# Designing a minibinder against ClpS

The target was the ATP-dependent Clp protease adaptor ClpS from Phycisphaerales.

Target sequence: MNESEMNPEQPKEKPGGSDRGESTTTAVREKQAEKAPARVDQLPPFRVILHNEDTNDMDHVVETVVALTPHGRTRAVDIMLTAHTRGLATLLVTHRERAELYVEQLRSKKLTVTMERTI

Starting binder sequence: LLRQLRRLRREELRWFRRLKRAVRRARARRAASGDDDEEEDDAWNREKRRIVRRIFRIMMEYFRVKDLYRRALRRAQ

This is the structural model for those sequences.
Amino acid sequence: MNESEMNPEQPKEKPGGSDRGESTTTAVREKQAEKAPARVDQLPPFRVILHNEDTNDMDHVVETVVALTPHGRTRAVDIMLTAHTRGLATLLVTHRERAELYVEQLRSKKLTVTMERTI
Amino acid sequence: LLRQLRRLRREELRWFRRLKRAVRRARARRAASGDDDEEEDDAWNREKRRIVRRIFRIMMEYFRVKDLYRRALRRAQ
Repeated sequence: MNESEMNPEQPKEKPGGSDRGESTTTAVREKQAEKAPARVDQLPPFRVILHNEDTNDMDHVVETVVALTPHGRTRAVDIMLTAHTRGLATLLVTHRERAELYVEQLRSKKLTVTMERTI
Repeated sequence: LLRQLRRLRREELRWFRRLKRAVRRARARRAASGDDDEEEDDAWNREKRRIVRRIFRIMMEYFRVKDLYRRALRRAQ
């Protein structure tokens, strides 16, 4: 005998009742909090990654990053050196379509770049 | 300005070669002795930091002088 058949006796408080309470009730706040995770779902989920390679001049790598990304020279040099010492470095985190554009543009300048989902 | 750029470029390449050798040495040591040698990892981190800091300074100065040289060329036009 399942308990689920005993639970329907409580009023169907969902029909219409949720609409009236949406601005002031705790249940409305909980539902609005769940819809607020839509902003969390819209967070940039993709990481654009620069990989180390010996074929590019390091000055070229830095100038390309400055030209094609929002980074200034200080950050670009730091990122390039991180790629040399660790094998890779994160360039930026952004939405899928923008990350794809960054990868395409950076590859067109001969950089070795990939993207991966952060979550 | 051009003579200074050539000197900075030579220094840059020299220190990058040193960095590449140090990275190769660190990888070879790790392969030979395993991943858990904390004393050698600390020594590698100190050496890496020294070399990286030097390269960073050289490159920032190189770009500063390059900007000055480019501006001088535009004025001559």

All structures and effects on binding described here were inferred by computation, not observed in experiments.

## Helix 1 and the target surface around Met58

The first trial combined R9I and F16A in helix 1 of the starting design, which served as the template. Predicted binding was greatly reduced, and no reliable complex emerged. In the template, binder Arg9 formed salt bridges with target Asp57 and Asp59, while binder Phe16 lay against target Met58, Met80, Leu81 and His84. A charge and a large hydrophobic group were removed together, so neither could take the blame alone.

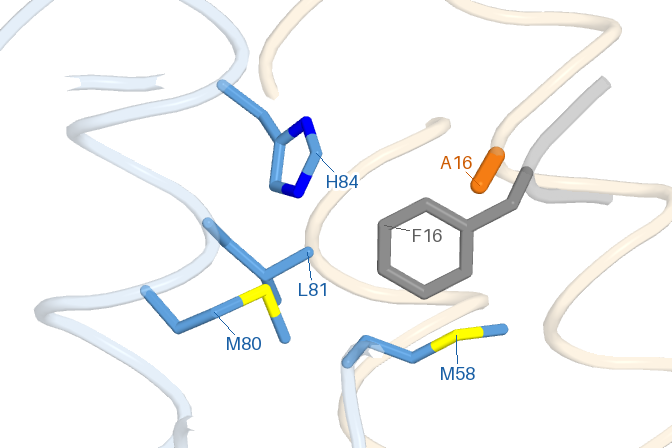
F16A, laid onto the template's pose near target Met58, Met80, Leu81 and His84, with the old side chain gray, the new one orange and target residues blue. Throughout, dashed lines are the polar contacts of just the one model drawn; a bond that most other predictions lack is treated as absent in the text.

Further along helix 1, L19T was strongly disfavored by the calculation. The leucine had rested on target Thr85, whereas the threonine met target His84, and binder Phe16 came away from target Met80 and Leu81. New contacts, including binder Val23 on target Thr85, did not compensate. A short, polar, beta-branched residue probably supported this packing less well.

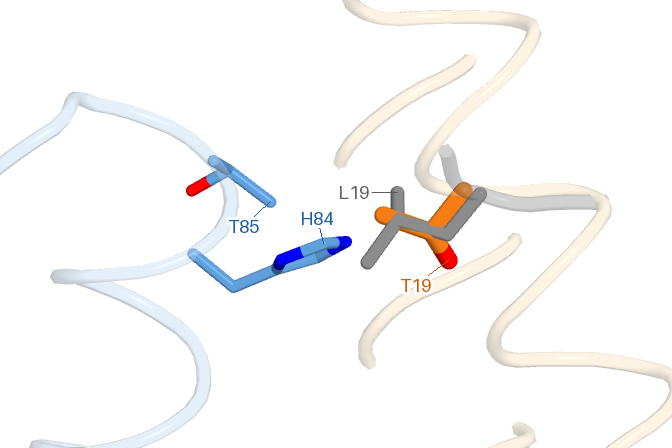
L19T beside target His84 and Thr85.

With E12P, also in helix 1, predicted binding was reduced. Binder Glu12 had touched target Met58 while holding its negative charge near target Asp57 and Asp59. Proline kept the Met58 contact and removed the repulsion, and binder Phe63 and Lys66 gained contacts with target Asp59. Proline lacks the backbone amide hydrogen that a helix uses, and that cost may have outweighed the gains.

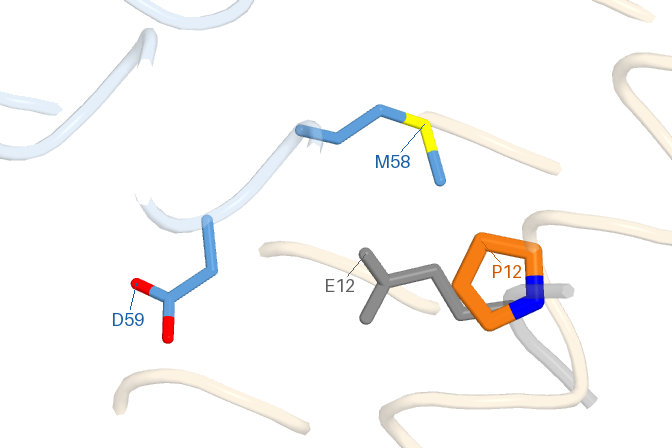
E12P with target Met58 and Asp59.

## The target's acidic patch and the face around Val77

The next trial paired R9I in helix 1 with K66R in helix 2, and the calculation strongly disfavored it. The binder could not be placed with confidence. Isoleucine had no charge to offer target Asp57 and Asp59, whereas arginine could in principle have preserved the salt bridge from binder Lys66 to target Glu63. R9I was thus the likelier cause, though it was not isolated.

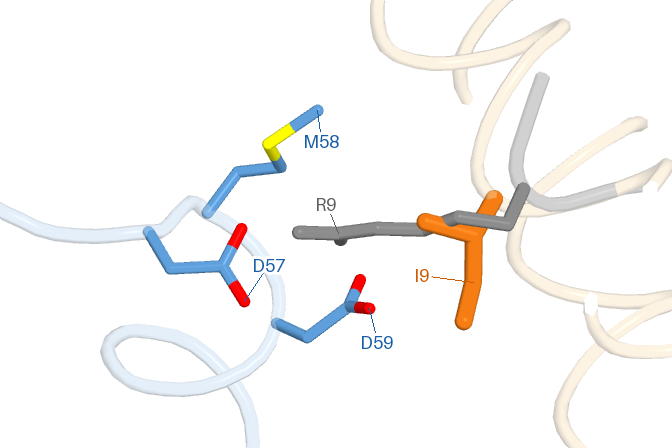
R9I, superimposed on the template's pose, with target Asp57, Met58 and Asp59.

M60R and F63L, both in helix 2, together reduced predicted binding sharply and left the binding mode unresolved. Binder Met60 had leaned on target Thr74, and binder Phe63 had spanned target Val62, Glu63 and Arg73. The pair shrank that hydrophobic cover and added a positive charge in the neighborhood of target Arg73, either of which might have hurt.

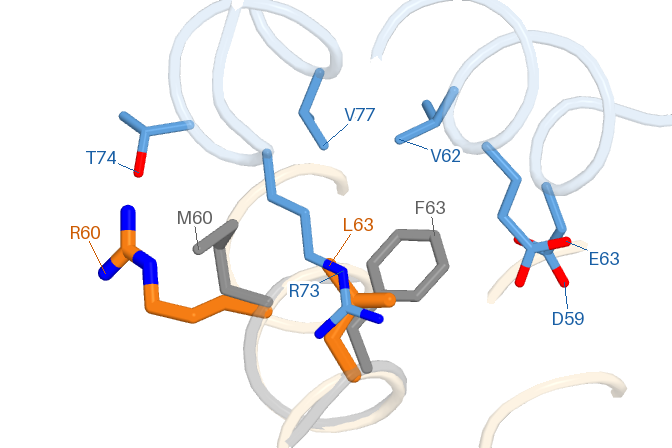
F63L and M60R, laid onto the template's pose, with target Val62, Glu63, Arg73 and Thr74.

Tried alone, F63L was strongly disfavored. Leucine still reached target Arg73 but no longer covered Val62 or Glu63, and binder Phe16 lost target Leu81. This replacement was therefore damaging without M60R, which suggested that the site needed the breadth of an aromatic ring as well as hydrophobicity.

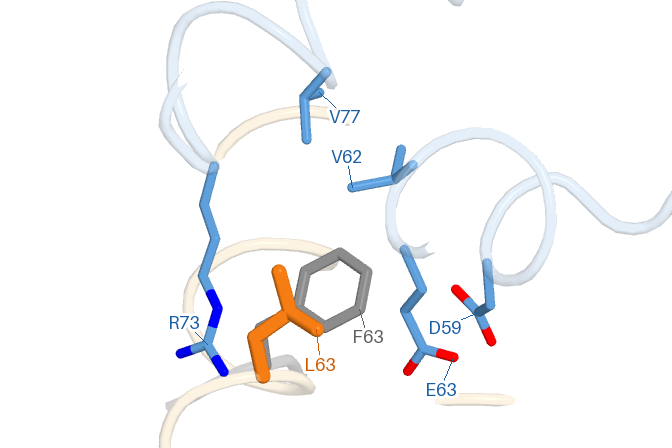
F63L among target Asp59, Val62, Glu63, Arg73 and Val77.

When V52W and M59Y were introduced together in helix 2, predicted binding fell steeply. The template's Val52 had sat on target Leu81, and its Met59 had fitted among target Met58, Val77 and Met80. The variant gave no dependable arrangement. Bulky, rigid rings may have crowded these snug positions, but their separate effects remained unknown.

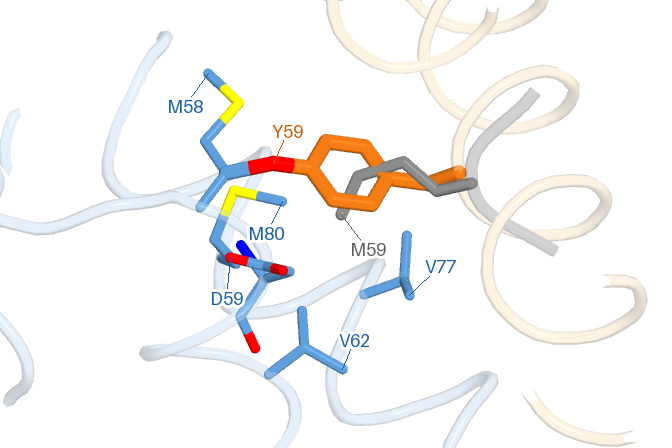
M59Y near target Met58, Val62, Val77 and Met80.

The single replacement R9L in helix 1 greatly reduced predicted binding. Where arginine had paired with target Asp57 and Asp59, leucine only grazed Asp59. The binder shifted, and its Phe16 lost target Met80 and Leu81. The charge pairing apparently helped to position the helix for packing farther along.

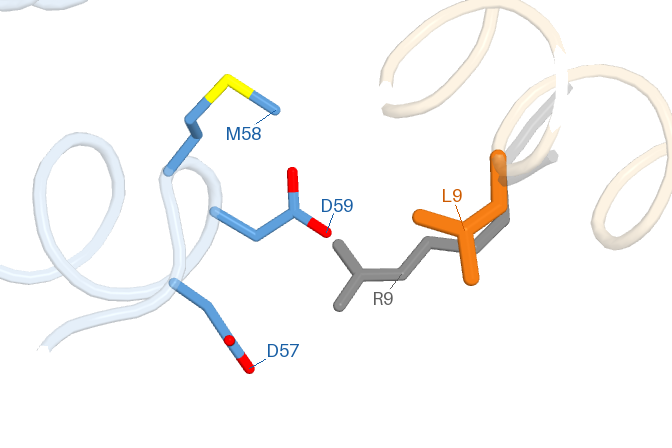
R9L facing target Asp57, Met58 and Asp59.

Combining F56K with F63L in helix 2 reduced predicted binding. Binder Phe56 had covered target Thr74, Val77 and Leu81; lysine kept Val77 and added a salt bridge to target Asp78. Binder Leu63 again reached only target Arg73. The loss was milder than with F63L alone, hinting that the lysine helped in that background, perhaps through its new charge pairing.

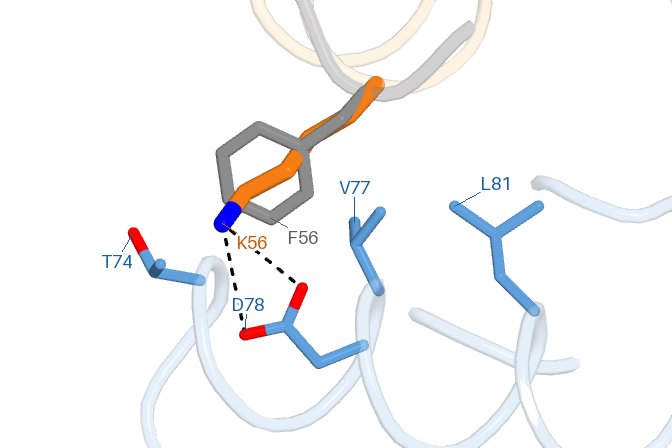
F56K with target Thr74, Val77, Asp78 and Leu81.

M60F, in helix 2, was heavily disfavored by the calculation. Although larger than methionine, phenylalanine made only glancing contact with target Thr74, and binder Phe16 parted from target Met80 and Leu81. A gained contact between binder Val23 and target Thr85 was not enough. The rigid ring probably could not follow the surface as the flexible methionine had.

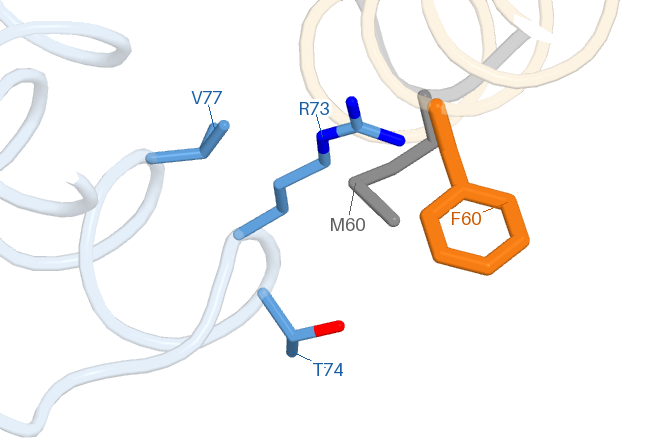
M60F beside target Arg73, Thr74 and Val77.

Back in helix 1, R9G left predicted binding far below the template's, with no trustworthy placement of the binder. Glycine had no side chain to reach target Asp57 or Asp59, and it also tends to loosen helices. Together with R9L, this pointed to the lost salt bridges as the common problem.

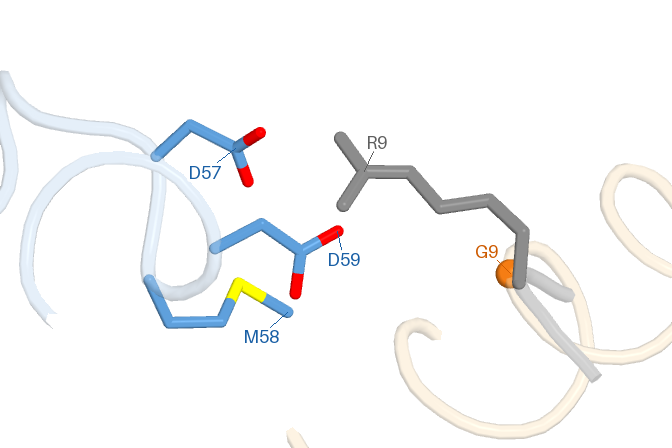
R9G, overlaid on the template's pose, with target Asp57, Met58 and Asp59.

The helix 2 pair F56D and Y62F was strongly disfavored and yielded no convincing complex. Aspartate would have put a negative charge by target Val77 and Asp78, where the template had a hydrophobic ring. Binder Tyr62, which had lain against target Asp59, lost only its hydroxyl. F56D looked the harsher change, but the trial did not separate them.

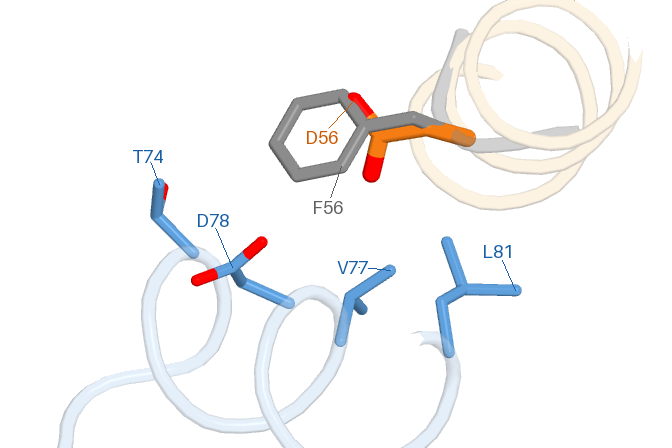
F56D, laid onto the template's pose, with target Thr74, Val77, Asp78 and Leu81.

## The rim near target Asp57 and Arg86

E12A in helix 1 and K48T in helix 2 together improved predicted binding. Binder Glu12 had been close to target Asp57 and Asp59, and binder Lys48 close to target Arg86, so each replacement removed a like-charge pairing. The smaller residues merely brushed target Met58 and Thr85, respectively. Target Asp59 gained packing from binder Phe63 and a salt bridge from binder Lys66, although some packing on target Met80 and Leu81 was lost.

Relief of repulsion was a plausible explanation, with alanine preserving the helix as proline could not, but neither replacement could be credited alone. Both were carried forward in the new template.

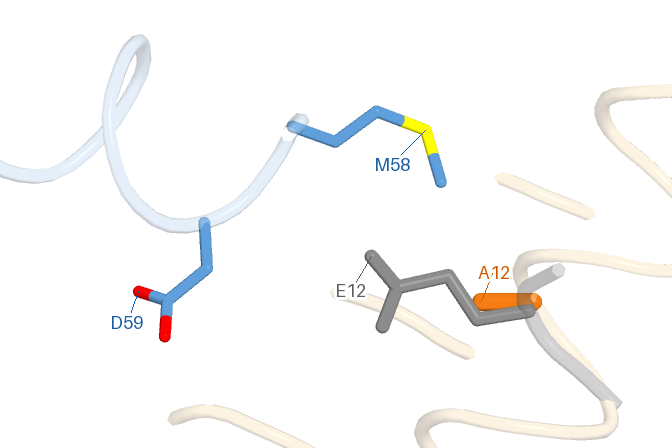
E12A next to target Met58 and Asp59.

## The hydrophobic center and its borders

On this template, M59E in helix 2 reduced predicted binding severely, and the binder's position became uncertain. Binder Met59 had nestled against target Met58 and Val77. Glutamate would have brought a carboxylate into that nonpolar setting, near the target's own Asp59, probably at a high cost in lost hydration.

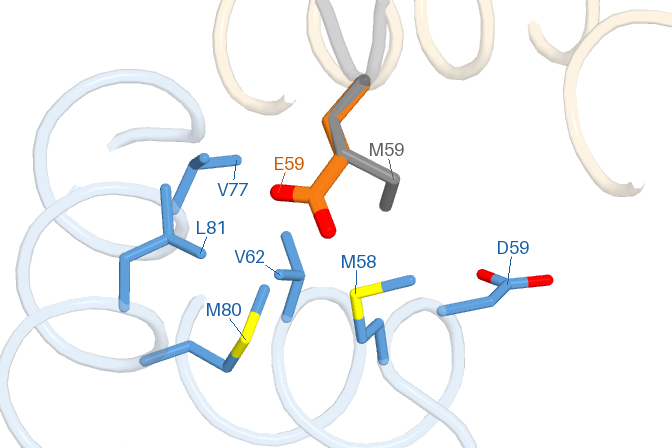
M59E, superimposed on the template's pose, with target Met58, Asp59, Val77 and Met80.

At the neighboring position, M60S was strongly disfavored. Methionine had contacted target Arg73 and Thr74 in the current template, while serine made no lasting contact with the target. Serine was presumably too short, which, taken with M60F, suggested a need for both reach and flexibility.

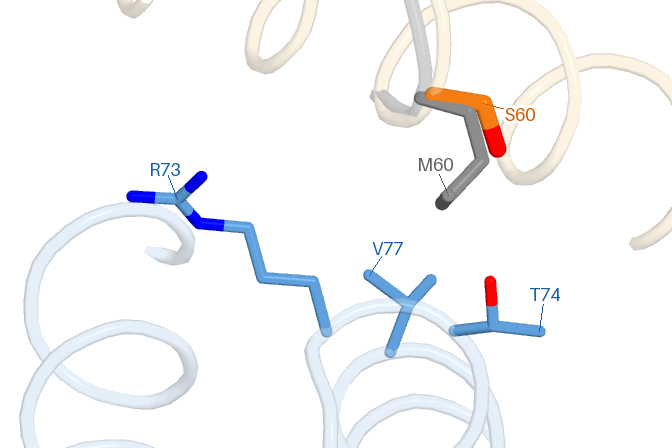
M60S with target Arg73, Thr74 and Val77.

The helix 1 replacement F16L was favored by the calculation and joined E12A and K48T in the template. Leucine touched target Met58 and His84 just as phenylalanine had, so the contacts did not explain the gain. Leucine's stronger preference for helices was one possible contribution.

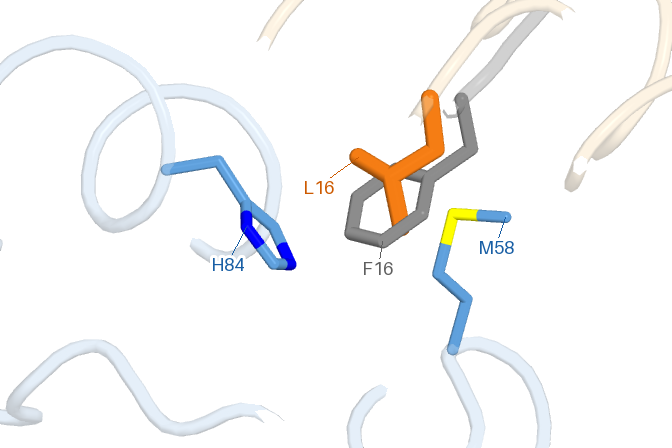
F16L against target Met58 and His84.

With F56H in helix 2, predicted binding was essentially unchanged. Histidine retained the phenylalanine's contacts with target Thr74 and Val77, reached target Asp78, and formed a hydrogen bond to the backbone of target Thr74. The cost of partly burying a more polar ring may have offset these additions. The template kept Phe56.

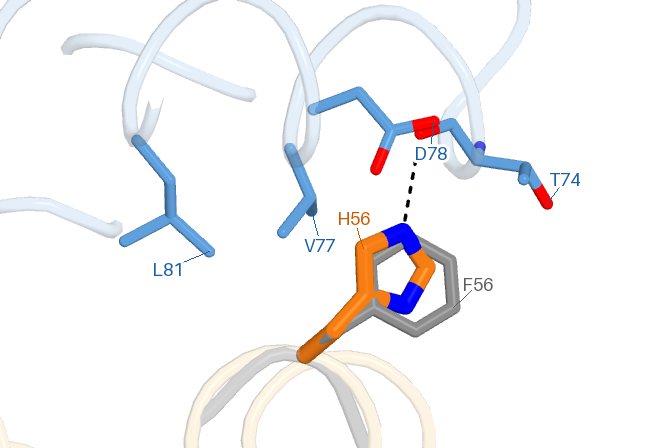
F56H, with the template binder laid onto the new pose, near target Thr74, Val77, Asp78 and Leu81.

## The interface as a whole

The best design carried E12A, F16L and K48T. Its predicted binding was greatly improved over the start, and its interface was modelled with confidence.

Final binder sequence: LLRQLRRLRREALRWLRRLKRAVRRARARRAASGDDDEEEDDAWNRETRRIVRRIFRIMMEYFRVKDLYRRALRRAQ

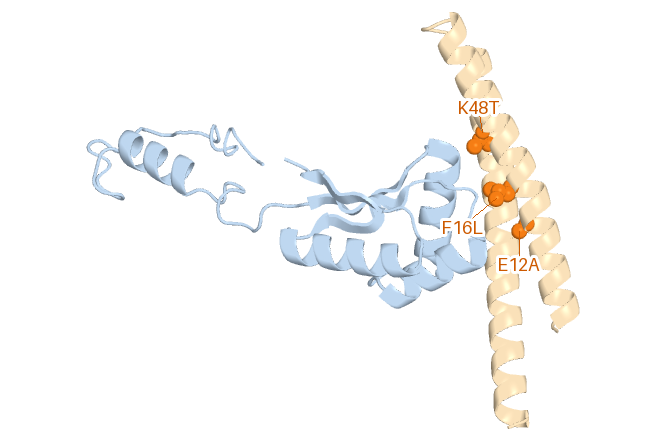
The final complex, with the target pale blue, the binder pale orange and the side chains that differ from the start as orange spheres.

The predictions favored a hydrophobic center with closely fitted side chains. On helix 1, binder Leu16 met target Met58 and His84, and binder Leu19 met target Thr85. On helix 2, binder Val52, Ile55 and Met59 covered the target surface formed by Met58, Val77 and Leu81. Binder position 60 did best with a long, flexible methionine against target Thr74, and position 63 with an aromatic ring across target Asp59, Val62, Glu63 and Arg73. Binder position 56 was more tolerant, accepting histidine about as well as phenylalanine.

Around that center, the predictions favored complementary charges. The clearest case was binder Arg9, paired in the final model with target Asp57. That model also linked binder Lys20 to target Asp54, binder Lys66 to target Asp59 and Glu63, binder Arg70 to target Glu63, and binder Asp67 to target Arg73, with a hydrogen bond from binder Tyr62 to target Asp59, though none of these was tested alone. Small, neutral residues at binder positions 12 and 48 were jointly preferred to charges matching the nearby target surface.

By these predictions, the changes to avoid in the binder were removing the positive charge at position 9, putting proline at 12, burying an acid at 59, placing short polar residues at 19 or 60, and trading methionine for a rigid ring at 60 or the ring for leucine at 63.